Interviewer: The target is PTS sugar transporter subunit IIA from Mycoplasmopsis, possibly one domain of it.
Target sequence: MKFEIKNLINENSIFLNVQGQSHDEVLENICIMLEKNNFIENAQKFFNALIYRENIMSTALNDQIAVPHGISSTVLKPFVALVRLENEIDWNAKDNKPVKLLFVIGTSKTDRDHQIDILQMISLLSLDEQLIEFFLKTNDTEKIKNMIDEKDLYIY
Starting binder, 78 residues: MKKRKIRILFNHLGHIIGYLAQVSNNPELKDLVKKYKSANDEEKKKVLEELEEFLKNGSPIFPKAIKIIEKFSKAIEE

Here is the predicted structure of the unmutated complex.
Amino acid sequence: MKFEIKNLINENSIFLNVQGQSHDEVLENICIMLEKNNFIENAQKFFNALIYRENIMSTALNDQIAVPHGISSTVLKPFVALVRLENEIDWNAKDNKPVKLLFVIGTSKTDRDHQIDILQMISLLSLDEQLIEFFLKTNDTEKIKNMIDEKDLYIY
Amino acid sequence: MKKRKIRILFNHLGHIIGYLAQVSNNPELKDLVKKYKSANDEEKKKVLEELEEFLKNGSPIFPKAIKIIEKFSKAIEE
């Protein structure tokens, strides 16, 4: 089955200039936005799922990117939210370097096996330095969505 | 450049180990998570070898994980 990034990230799951001074504050604010846009039914429940996963091992990928992810019944369909933070935030990475770009991943308990596929897709996408720089600098969610659609990014 | 790529690959593999430990509730995988979190790059390679051996000798419940580890381990060697 072909699993495509363009079906997981849409304009209503692209959040730019997200506020927060700490790891937990940022994740709380993101969960409120996800609830408002109907990706999750309960912001607190998804926040708890994200924190549970973060406590196992930091979801940082490098000095720019983290992939917070959670499995929760509050998630109706698998989603990916592309989030750019207003401030660089400490993500408890071993190298102690902060992050500014998040790919927030949610799956339901019945779809949890897809989480590993989505994580792989985002990690491979993160190897494209020019694309990441574009996500870090572009202020137009429609341009970001169009770039994602044009890349034809998928997992086999 | 190369440091960035290798960092992303090691951290992604850590996320895979963490996911496997979480969903299986397996104490051996939880121990591998602890080793991986505290490891330097050379030690991480050894933990990945232990993980590959564990997955090959276990049931086929982790076939996606085996493929991912093999792919990313080869990419790290480049």
């Amino acid at each position: 089955m072909k699993f495509e990034i363009k079906n997981l990230i849409n304009e209503n799951s692209i959040f730019l200039n997200v506020q927060g001074q700490s790891h937990d504050e940022v994740l709380e604010n993101i969960c409120i936005m996800l609830e408002k846009n109907n990706f999750i039914e309960n912001a607190q429940k998804f926040f708890n799922a994200l924190i549970y996963r973060e406590n196992i091992m930091s979801t940082a990928l490098n000095d720019q990117i983290a992939v917070p992810h959670g499995i929760s019944s509050t998630v109706l369909k698998p989603f990916v939210a592309l989030v750019r933070l207003e401030n660089e935030i400490d993500w408890n990475a071993k190298d102690n370097k902060p992050v500014k770009l998040l790919f927030v991943i949610g799956t339901s308990k019945t779809d949890r096996d897809h989480q590993i596929d989505i994580l792989q897709m985002i990690s491979l996408l993160s190897l494209d330095e020019q694309l990441i720089e574009f996500f870090l600098k572009t202020n137009d969610t429609e341009k970001i969505k169009n770039m994602i659609d044009e890349k034809d990014l998928y997992i086999y | 450049m190369k440091k960035r790529k290798i960092r992303i690959l090691f951290n992604h593999l850590g996320h895979i180990i963490g996911y496997l430990a979480q969903v299986s509730n397996n104490p051996e995988l939880k121990d591998l998570v602890k080793k991986y979190k505290s490891a330097n790059d050379e030690e991480k390679k050894k933990v990945l070898e232990e993980l590959e051996e564990f997955l090959k000798n276990g049931s086929p419940i982790f076939p996606k994980a085996i493929k991912i580890i093999e792919k990313f381990s080869k990419a790290i060697e480049e």
Nobody has tested any of these proteins for binding; every structure and every effect discussed here comes from a computer model's prediction.

Interviewer: The first step makes four swaps in the binder: N to D at position 11, H to F at position 12, I to T at position 68 and K to L at position 71. How does the set do?

Designer: Together they are predicted to be harmful, so the starting binder remains the best design so far. On helix 1, N11 hydrogen-bonds through its side chain to the backbone of the target's L61 and rests against that residue, while H12 lies against L119, Q120 and S123 and hydrogen-bonds to S123. On helix 4, I68 meets I116 and Q120, and K71 is only marginally near Q120 and L124. The variant isn't placed reliably on the target, so its new contacts can't be read. One possible reason is that threonine at 68 offers less nonpolar surface to I116.

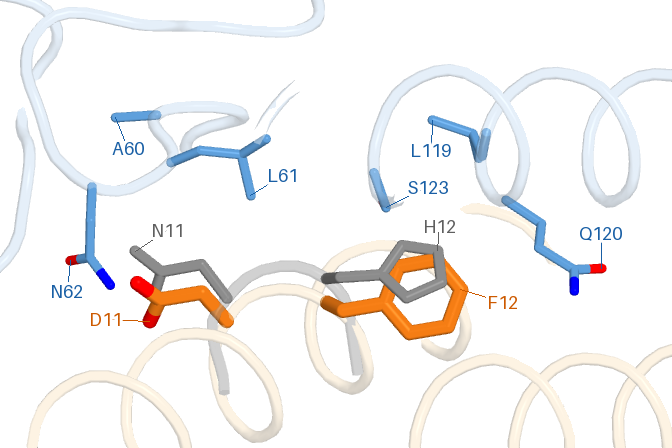
H to F at position 12 and N to D at position 11, with the old side chains gray, the new ones orange and target residues such as L61, L119 and S123 blue. The close-ups each come from a single predicted structure, whose polar contacts are dashed; the discussion ignores those that don't recur across predictions.

Interviewer: Next, M to H at position 1 and R to W at position 7.

Designer: That pair is predicted to be harmful too, and neither swap is kept. M1, in the loop before helix 1, has only a marginal contact with the target's E129. R7, on helix 1, lies against N62. Again the model gives no dependable placement for the variant. Tryptophan's bulk may suit the spot beside N62 poorly, but the two swaps were never separated.

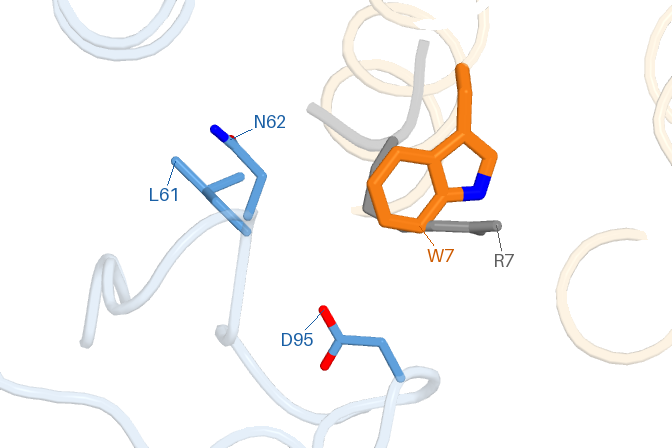
R to W at position 7, near the target's L61, N62 and D95.

Interviewer: What about M to I at position 1, R to K at position 7, I to M at position 68 and F to Y at position 72?

Designer: Harmful, the model predicts, and the best design so far is unchanged. The swaps at 68 and 72 fall on helix 4, where I68 meets the target's I116 and Q120, and F72 meets Q120 and L124. All four replacements are fairly conservative, and lysine at 7 even keeps arginine's positive charge. With no trustworthy pose for the variant, the contacts don't show which swap does the damage.

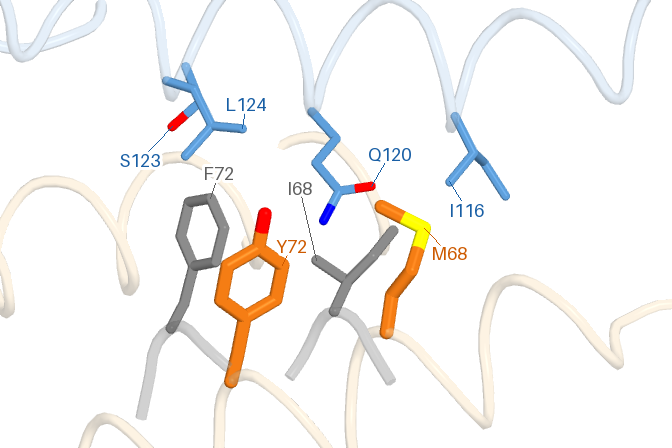
I to M at position 68 and F to Y at position 72, facing the target's I116, Q120 and L124.

Interviewer: Moving to helix 2: V to I at position 33 and K to T at position 37.

Designer: This step is predicted to be harmful, and both positions stay as they were. V33 packs against the target's M57. K37 touches M57 as well, and its side chain hydrogen-bonds to the backbone of I56. The new pose is too uncertain to show what replaces those contacts. Threonine is much shorter than lysine, so it may fail to reach I56; that is an inference, and isoleucine at 33 could also contribute.

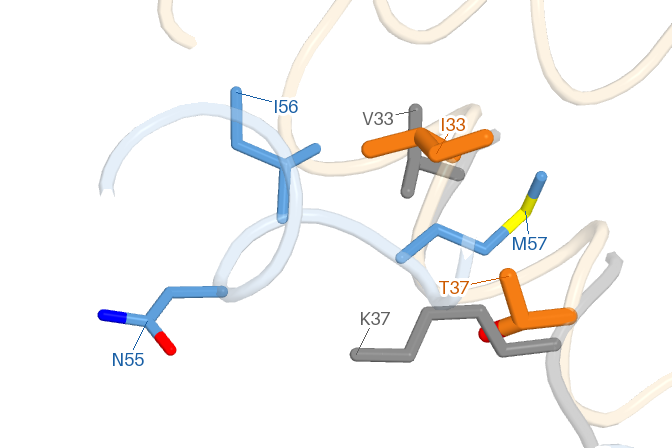
K to T at position 37 and V to I at position 33, beside the target's I56 and M57.

Interviewer: Now R to Y at position 4, R to N at position 7, K to I at position 37 and I to S at position 68.

Designer: Once more the prediction is harmful, and none of the four is carried forward. R4, near the start of helix 1, does several jobs: it forms a salt bridge with the target's E129, packs on it, and hydrogen-bonds to the backbone of S126. The other three positions supply the contacts with N62, with I56 and M57, and with I116 and Q120. The variant has no reliable pose. The set removes three positive charges, including the one paired with E129, which may explain part of the loss.

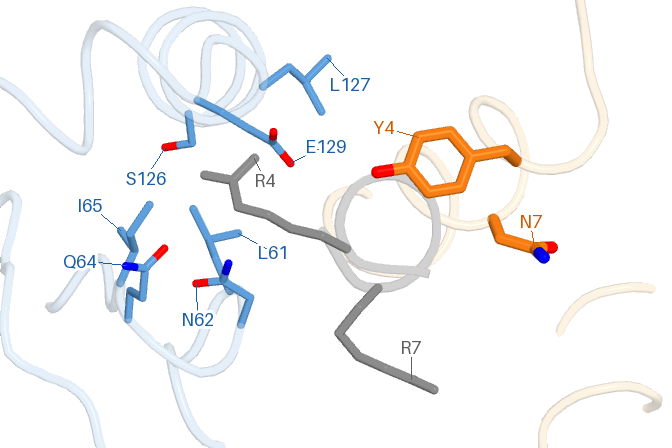
R to Y at position 4 and R to N at position 7, with the variant laid onto the earlier design's pose near the target's N62, S126 and E129.

Interviewer: Then N to V at position 11, with S to E at position 38.

Designer: The two swaps are predicted to be harmful, leaving the best design so far in place. N11's side chain holds the backbone of the target's L61. S38, at the end of helix 2, hydrogen-bonds to K94 through its own backbone, so changing its side chain does not directly remove the bonding group. No new contacts can be read with confidence. Valine has no polar group to replace asparagine's hydrogen bond, a plausible reason for the result.

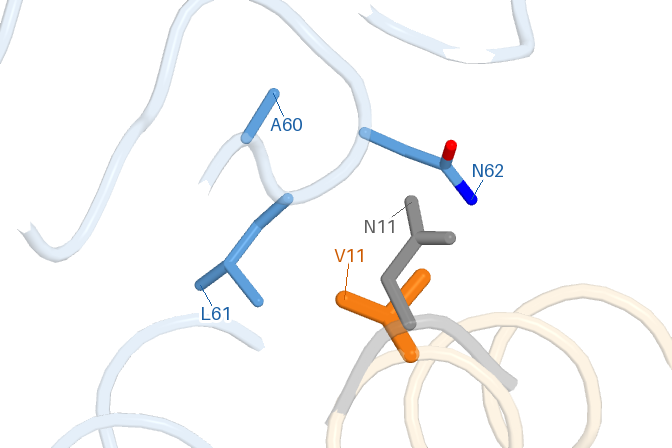
N to V at position 11, beside the target's A60, L61 and N62.

Interviewer: The following step returns to helix 1: K to Q at position 5 and H to F at position 12.

Designer: It is predicted to be very helpful, a large gain, and both swaps become part of the best design so far. Q5 keeps the contact K5 had with the target's L127. F12 gives up histidine's hydrogen bond to S123 but still packs on L119, Q120 and S123. Nearby, R4 gains a hydrogen bond to the backbone of L127 and loses its salt bridge with E129, while H15 hydrogen-bonds to the backbone of T59 instead of S58 and no longer packs on L61. A nonpolar aromatic ring probably suits L119, though the credit is shared. F12 also appeared in the first step, so that earlier loss need not be blamed on it.

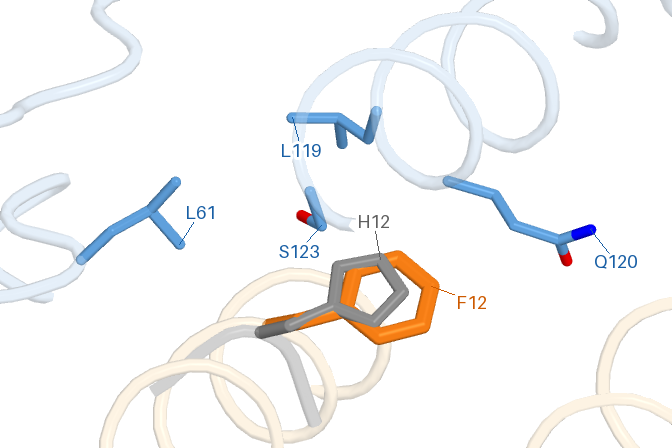
H to F at position 12, against the target's L119, Q120 and S123.

Interviewer: On that design, R to K at position 7 and F to I at position 72.

Designer: Very harmful, according to the prediction, so R7 and F72 stay. In this design R7 packs on the target's N62 and forms a salt bridge with D95, while F72 rests on Q120 and L124. The variant's pose can't be trusted. Lysine preserves the charge at 7, so the loss of the aromatic ring at 72 may matter more, but nothing isolates it.

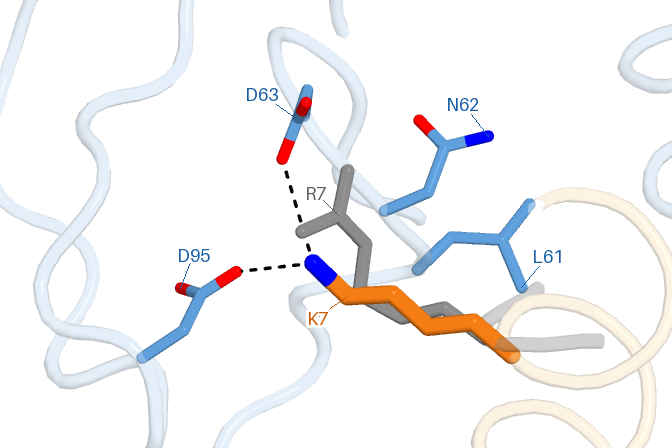
R to K at position 7, near the target's N62 and D95.

Interviewer: I to T at position 61 and K to R at position 67?

Designer: These are predicted to be helpful, a plain gain, and both are carried forward. Position 61 is in the loop before helix 4 and position 67 is on that helix, yet neither holds a steady contact with the target before or after. The only recorded change is that neighboring I68 now packs on I116. That hardly accounts for the gain, so the cause stays open.

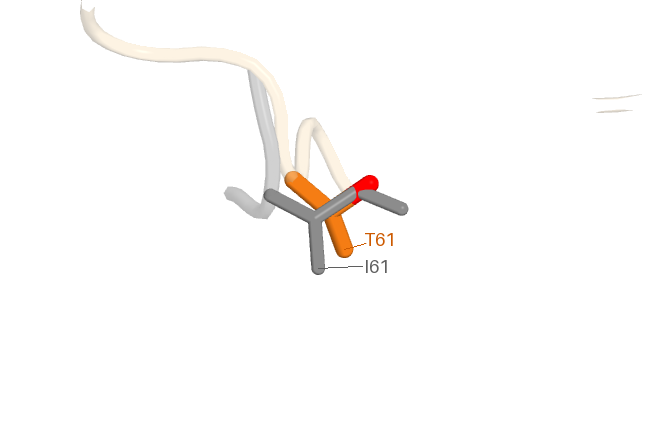
I to T at position 61, with no target residue close enough to be drawn.

Interviewer: Next come Q to K at position 5, I to R at position 8, F to T at position 12 and E to K at position 49.

Designer: The set is predicted to be very harmful, and all four are dropped. I8 sits on helix 1 against the target's L61, N62, S126 and L127, and F12 covers L119, Q120 and S123. Q5 touches L127, whereas E49, on helix 3, has no steady contact. The model can't settle the new pose. Placing a charged arginine among L61 and L127 is a likely problem, though losing F12 may be another.

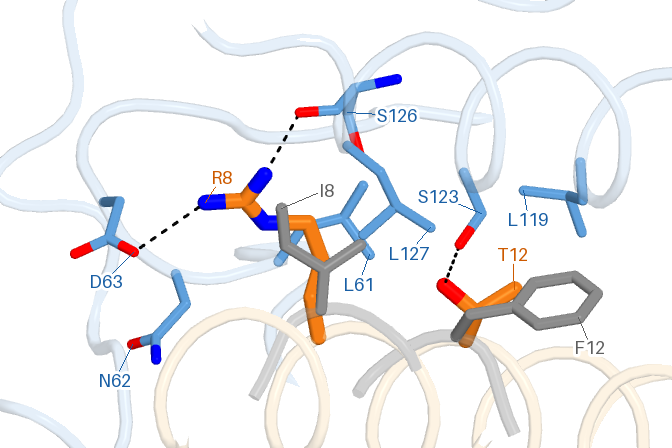
I to R at position 8 and F to T at position 12, near the target's L61, L119 and L127.

Interviewer: What happens with R to K at position 4 and K to E at position 64?

Designer: A large loss: the pair is predicted to be very harmful, and the best design so far keeps R4 and K64. R4 hydrogen-bonds to the backbone of the target's S126 and L127 and packs on E129. K64, on helix 4, packs on I116 and D117 and forms a salt bridge with D117. The variant lacks a dependable pose, but glutamate would set a negative charge against D117's negative charge, which likely hurts.

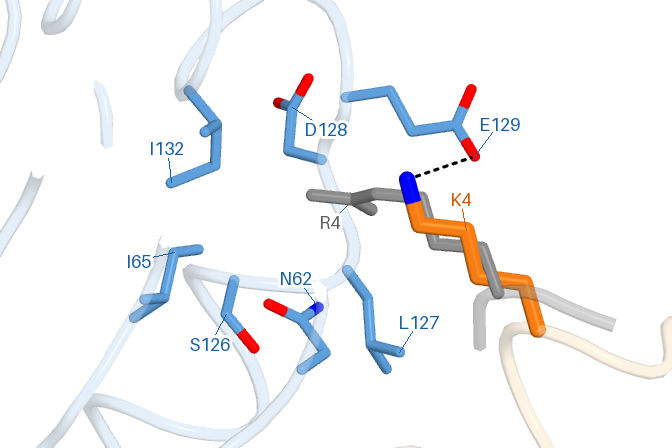
R to K at position 4, near the target's S126, L127 and E129.

Interviewer: And L to F at position 9, V to I at position 23, K to R at position 37 and K to L at position 64?

Designer: Very harmful is the prediction here, and no swap survives. On helix 1, L9 packs on the target's L127 and V23 on R112. K37 touches M57, and K64 again pairs with D117. The new arrangement can't be read reliably. Leucine at 64 cannot form that charge pair, a reasonable partial explanation, but three other swaps came with it.

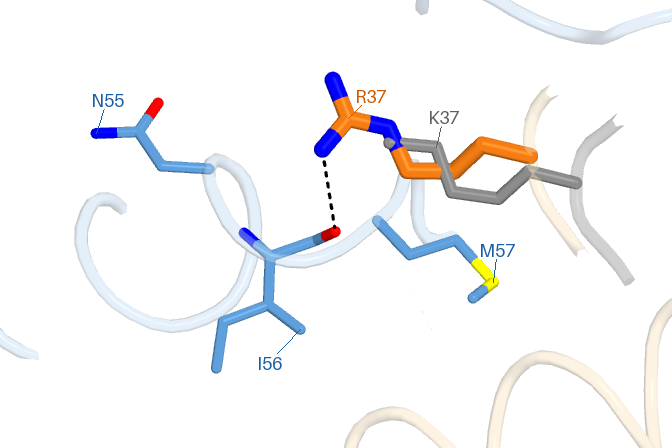
K to R at position 37, beside the target's I56 and M57.

Interviewer: Now R to V at position 7, H to T at position 15, Y to W at position 19 and F to W at position 72.

Designer: The four are predicted to be helpful, again a plain gain, and all are kept. V7 still packs on the target's N62. H15 gives up its hydrogen bonds to the backbone of T59 and A60 and its packing on T59 and H69; T15 instead packs on L119 and hydrogen-bonds to R53 through its own backbone. Y19 had hydrogen bonds to D113 and to R112's backbone, plus packing on I116. W19 trades those bonds for one to Q115 and packs on R112, Q115 and I116. W72 keeps L124 and hydrogen-bonds to Q120, and Q22 now reaches R53. Larger aromatic side chains may explain the gain, though the swaps can't be ranked.

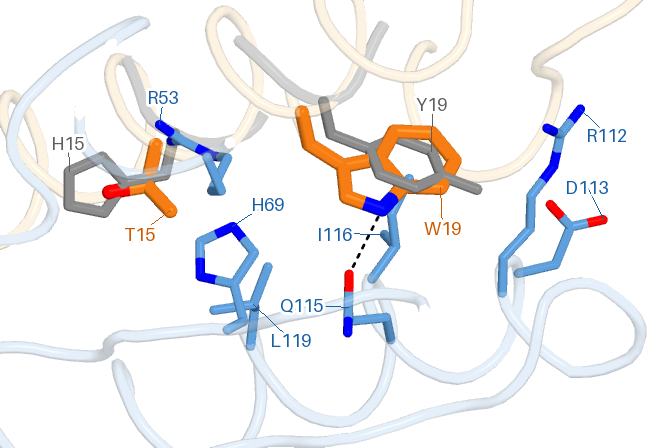
H to T at position 15 and Y to W at position 19, among the target's R53, R112, Q115 and L119.

Interviewer: With those in place, R to Y at position 4 and N to L at position 11.

Designer: The pair is predicted to be very harmful, so it goes no further. This time the pose is readable. R4 had hydrogen bonds to the target's Q64 and to the backbone of S126 and L127, plus packing on E129; Y4 has no steady contact. L11 packs on L61 and N62 but loses asparagine's bond to L61's backbone. Q5, V7 and I8 also lose contacts, with L127, N62 and S126 respectively. W19, Q22 and K37 gain some, but apparently not enough. Tyrosine's lack of positive charge next to E129 is one likely factor.

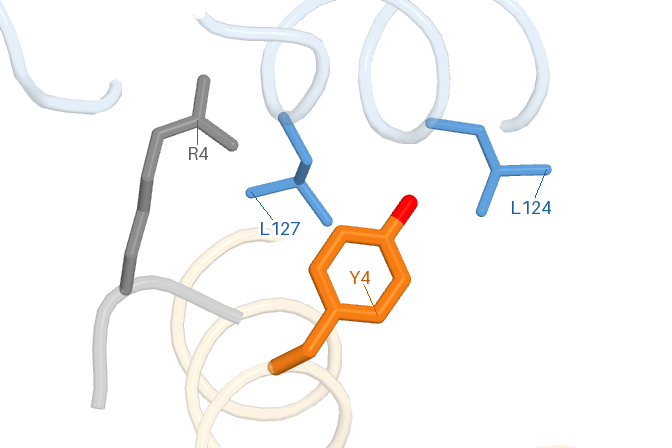
R to Y at position 4, with the old binder laid onto the new pose near the target's L124 and L127.

Interviewer: Then W to T at position 19 and W to L at position 72.

Designer: Both tryptophans stay, because this step is predicted to be very harmful. T19 hydrogen-bonds to the target's R53 and H69 and packs on I116 and L119, but loses W19's contacts with R112 and Q115. L72 has no steady contact, where W72 had Q120 and L124. K2 gains a salt bridge with E129, L20 touches I116, and K37 hydrogen-bonds to I56's backbone. Those additions seem not to repay the loss of two large aromatic side chains.

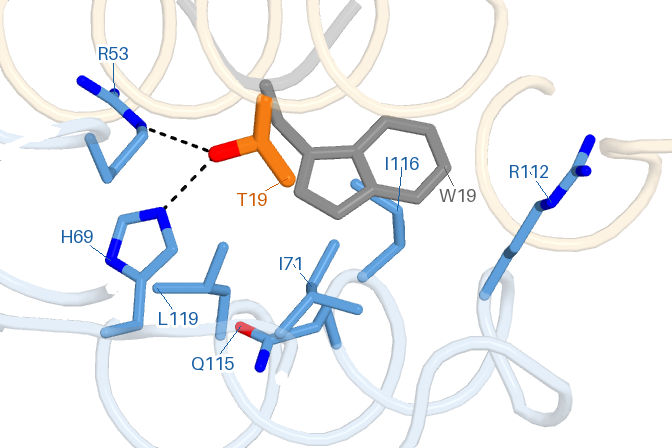
W to T at position 19, near the target's R53, H69, R112 and Q115.

Interviewer: How about Q to N at position 5, N to R at position 11, Y to F at position 36 and A to K at position 39?

Designer: Very harmful, the model predicts, so all four are set aside. N5 still touches the target's L127, F36 still packs on M57, and K39's backbone still bonds to K94. R11 packs on A60 and L61 and gains a salt bridge with D95, but gives up the hydrogen bond to L61's backbone. K2 also pairs with E129, W72 packs on Q120, and K44 brings another positive charge close to K94. The lost bond at 11 may outweigh the new charge pair, though the swaps aren't separated.

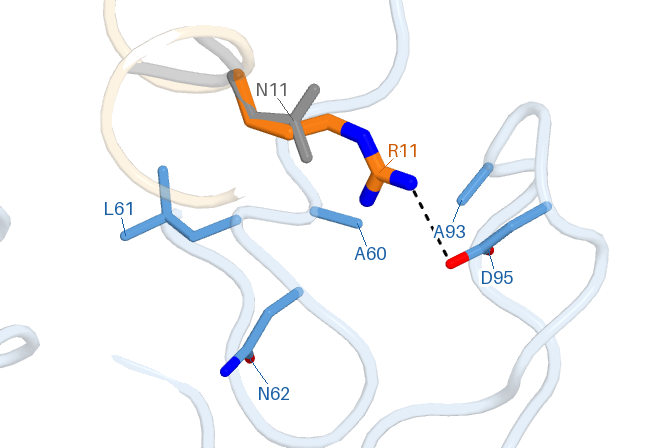
N to R at position 11, near the target's A60, L61 and D95.

Interviewer: Which design stands as the best overall?

Designer: The one with Q5, V7, F12, T15, W19, T61, R67 and W72. Compared with the start, it is predicted to be very helpful.
Final binder sequence: MKKRQIVILFNFLGTIIGWLAQVSNNPELKDLVKKYKSANDEEKKKVLEELEEFLKNGSPTFPKAIRIIEKWSKAIEE

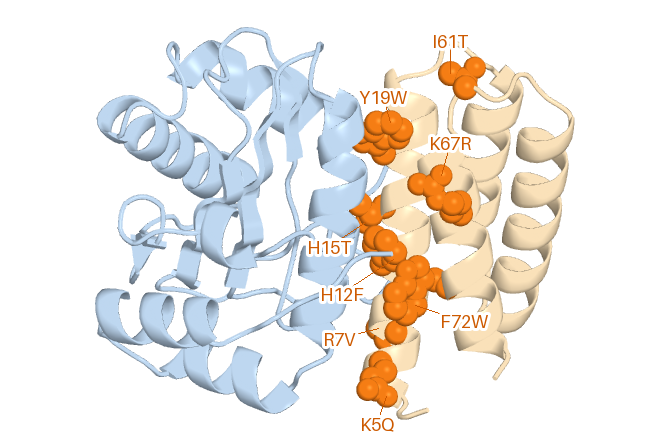
The whole final complex, with the target pale blue, the binder pale orange and the side chains that differ from the start shown as orange spheres.

Interviewer: So what does this target want from a binder?

Designer: The predictions favor a first helix that carries most of the interface. Its nonpolar side chains, I8, L9, F12 and I16, cover the target's L61, L119, L127 and I116. At 12, phenylalanine belongs to the step with the largest gain, though it came with Q5. At 19 and 72, tryptophan looks best: the smaller T19 and L72 fail together, and Y72 and I72 also sit in losing sets.

Polar jobs need particular side chains. Keep asparagine at 11 for L61's backbone; D, V, L and R all appear in harmful steps. Keep arginine at 4, near E129, and lysine at 64, opposite D117. On helix 2, lysine at 37 seems worth keeping beside M57, since T, I and R each come with losses. Isoleucine at 68 suits I116; T, M and S all appear in losing sets.

Position 7 is less clear: valine arrives with a gain, while W, K and N arrive with losses, always in company. Avoid charge in the nonpolar patch around I8, negative charge facing D117, and small side chains where tryptophan sits. Since nearly every step combined swaps, these are leanings, not proof about any single residue.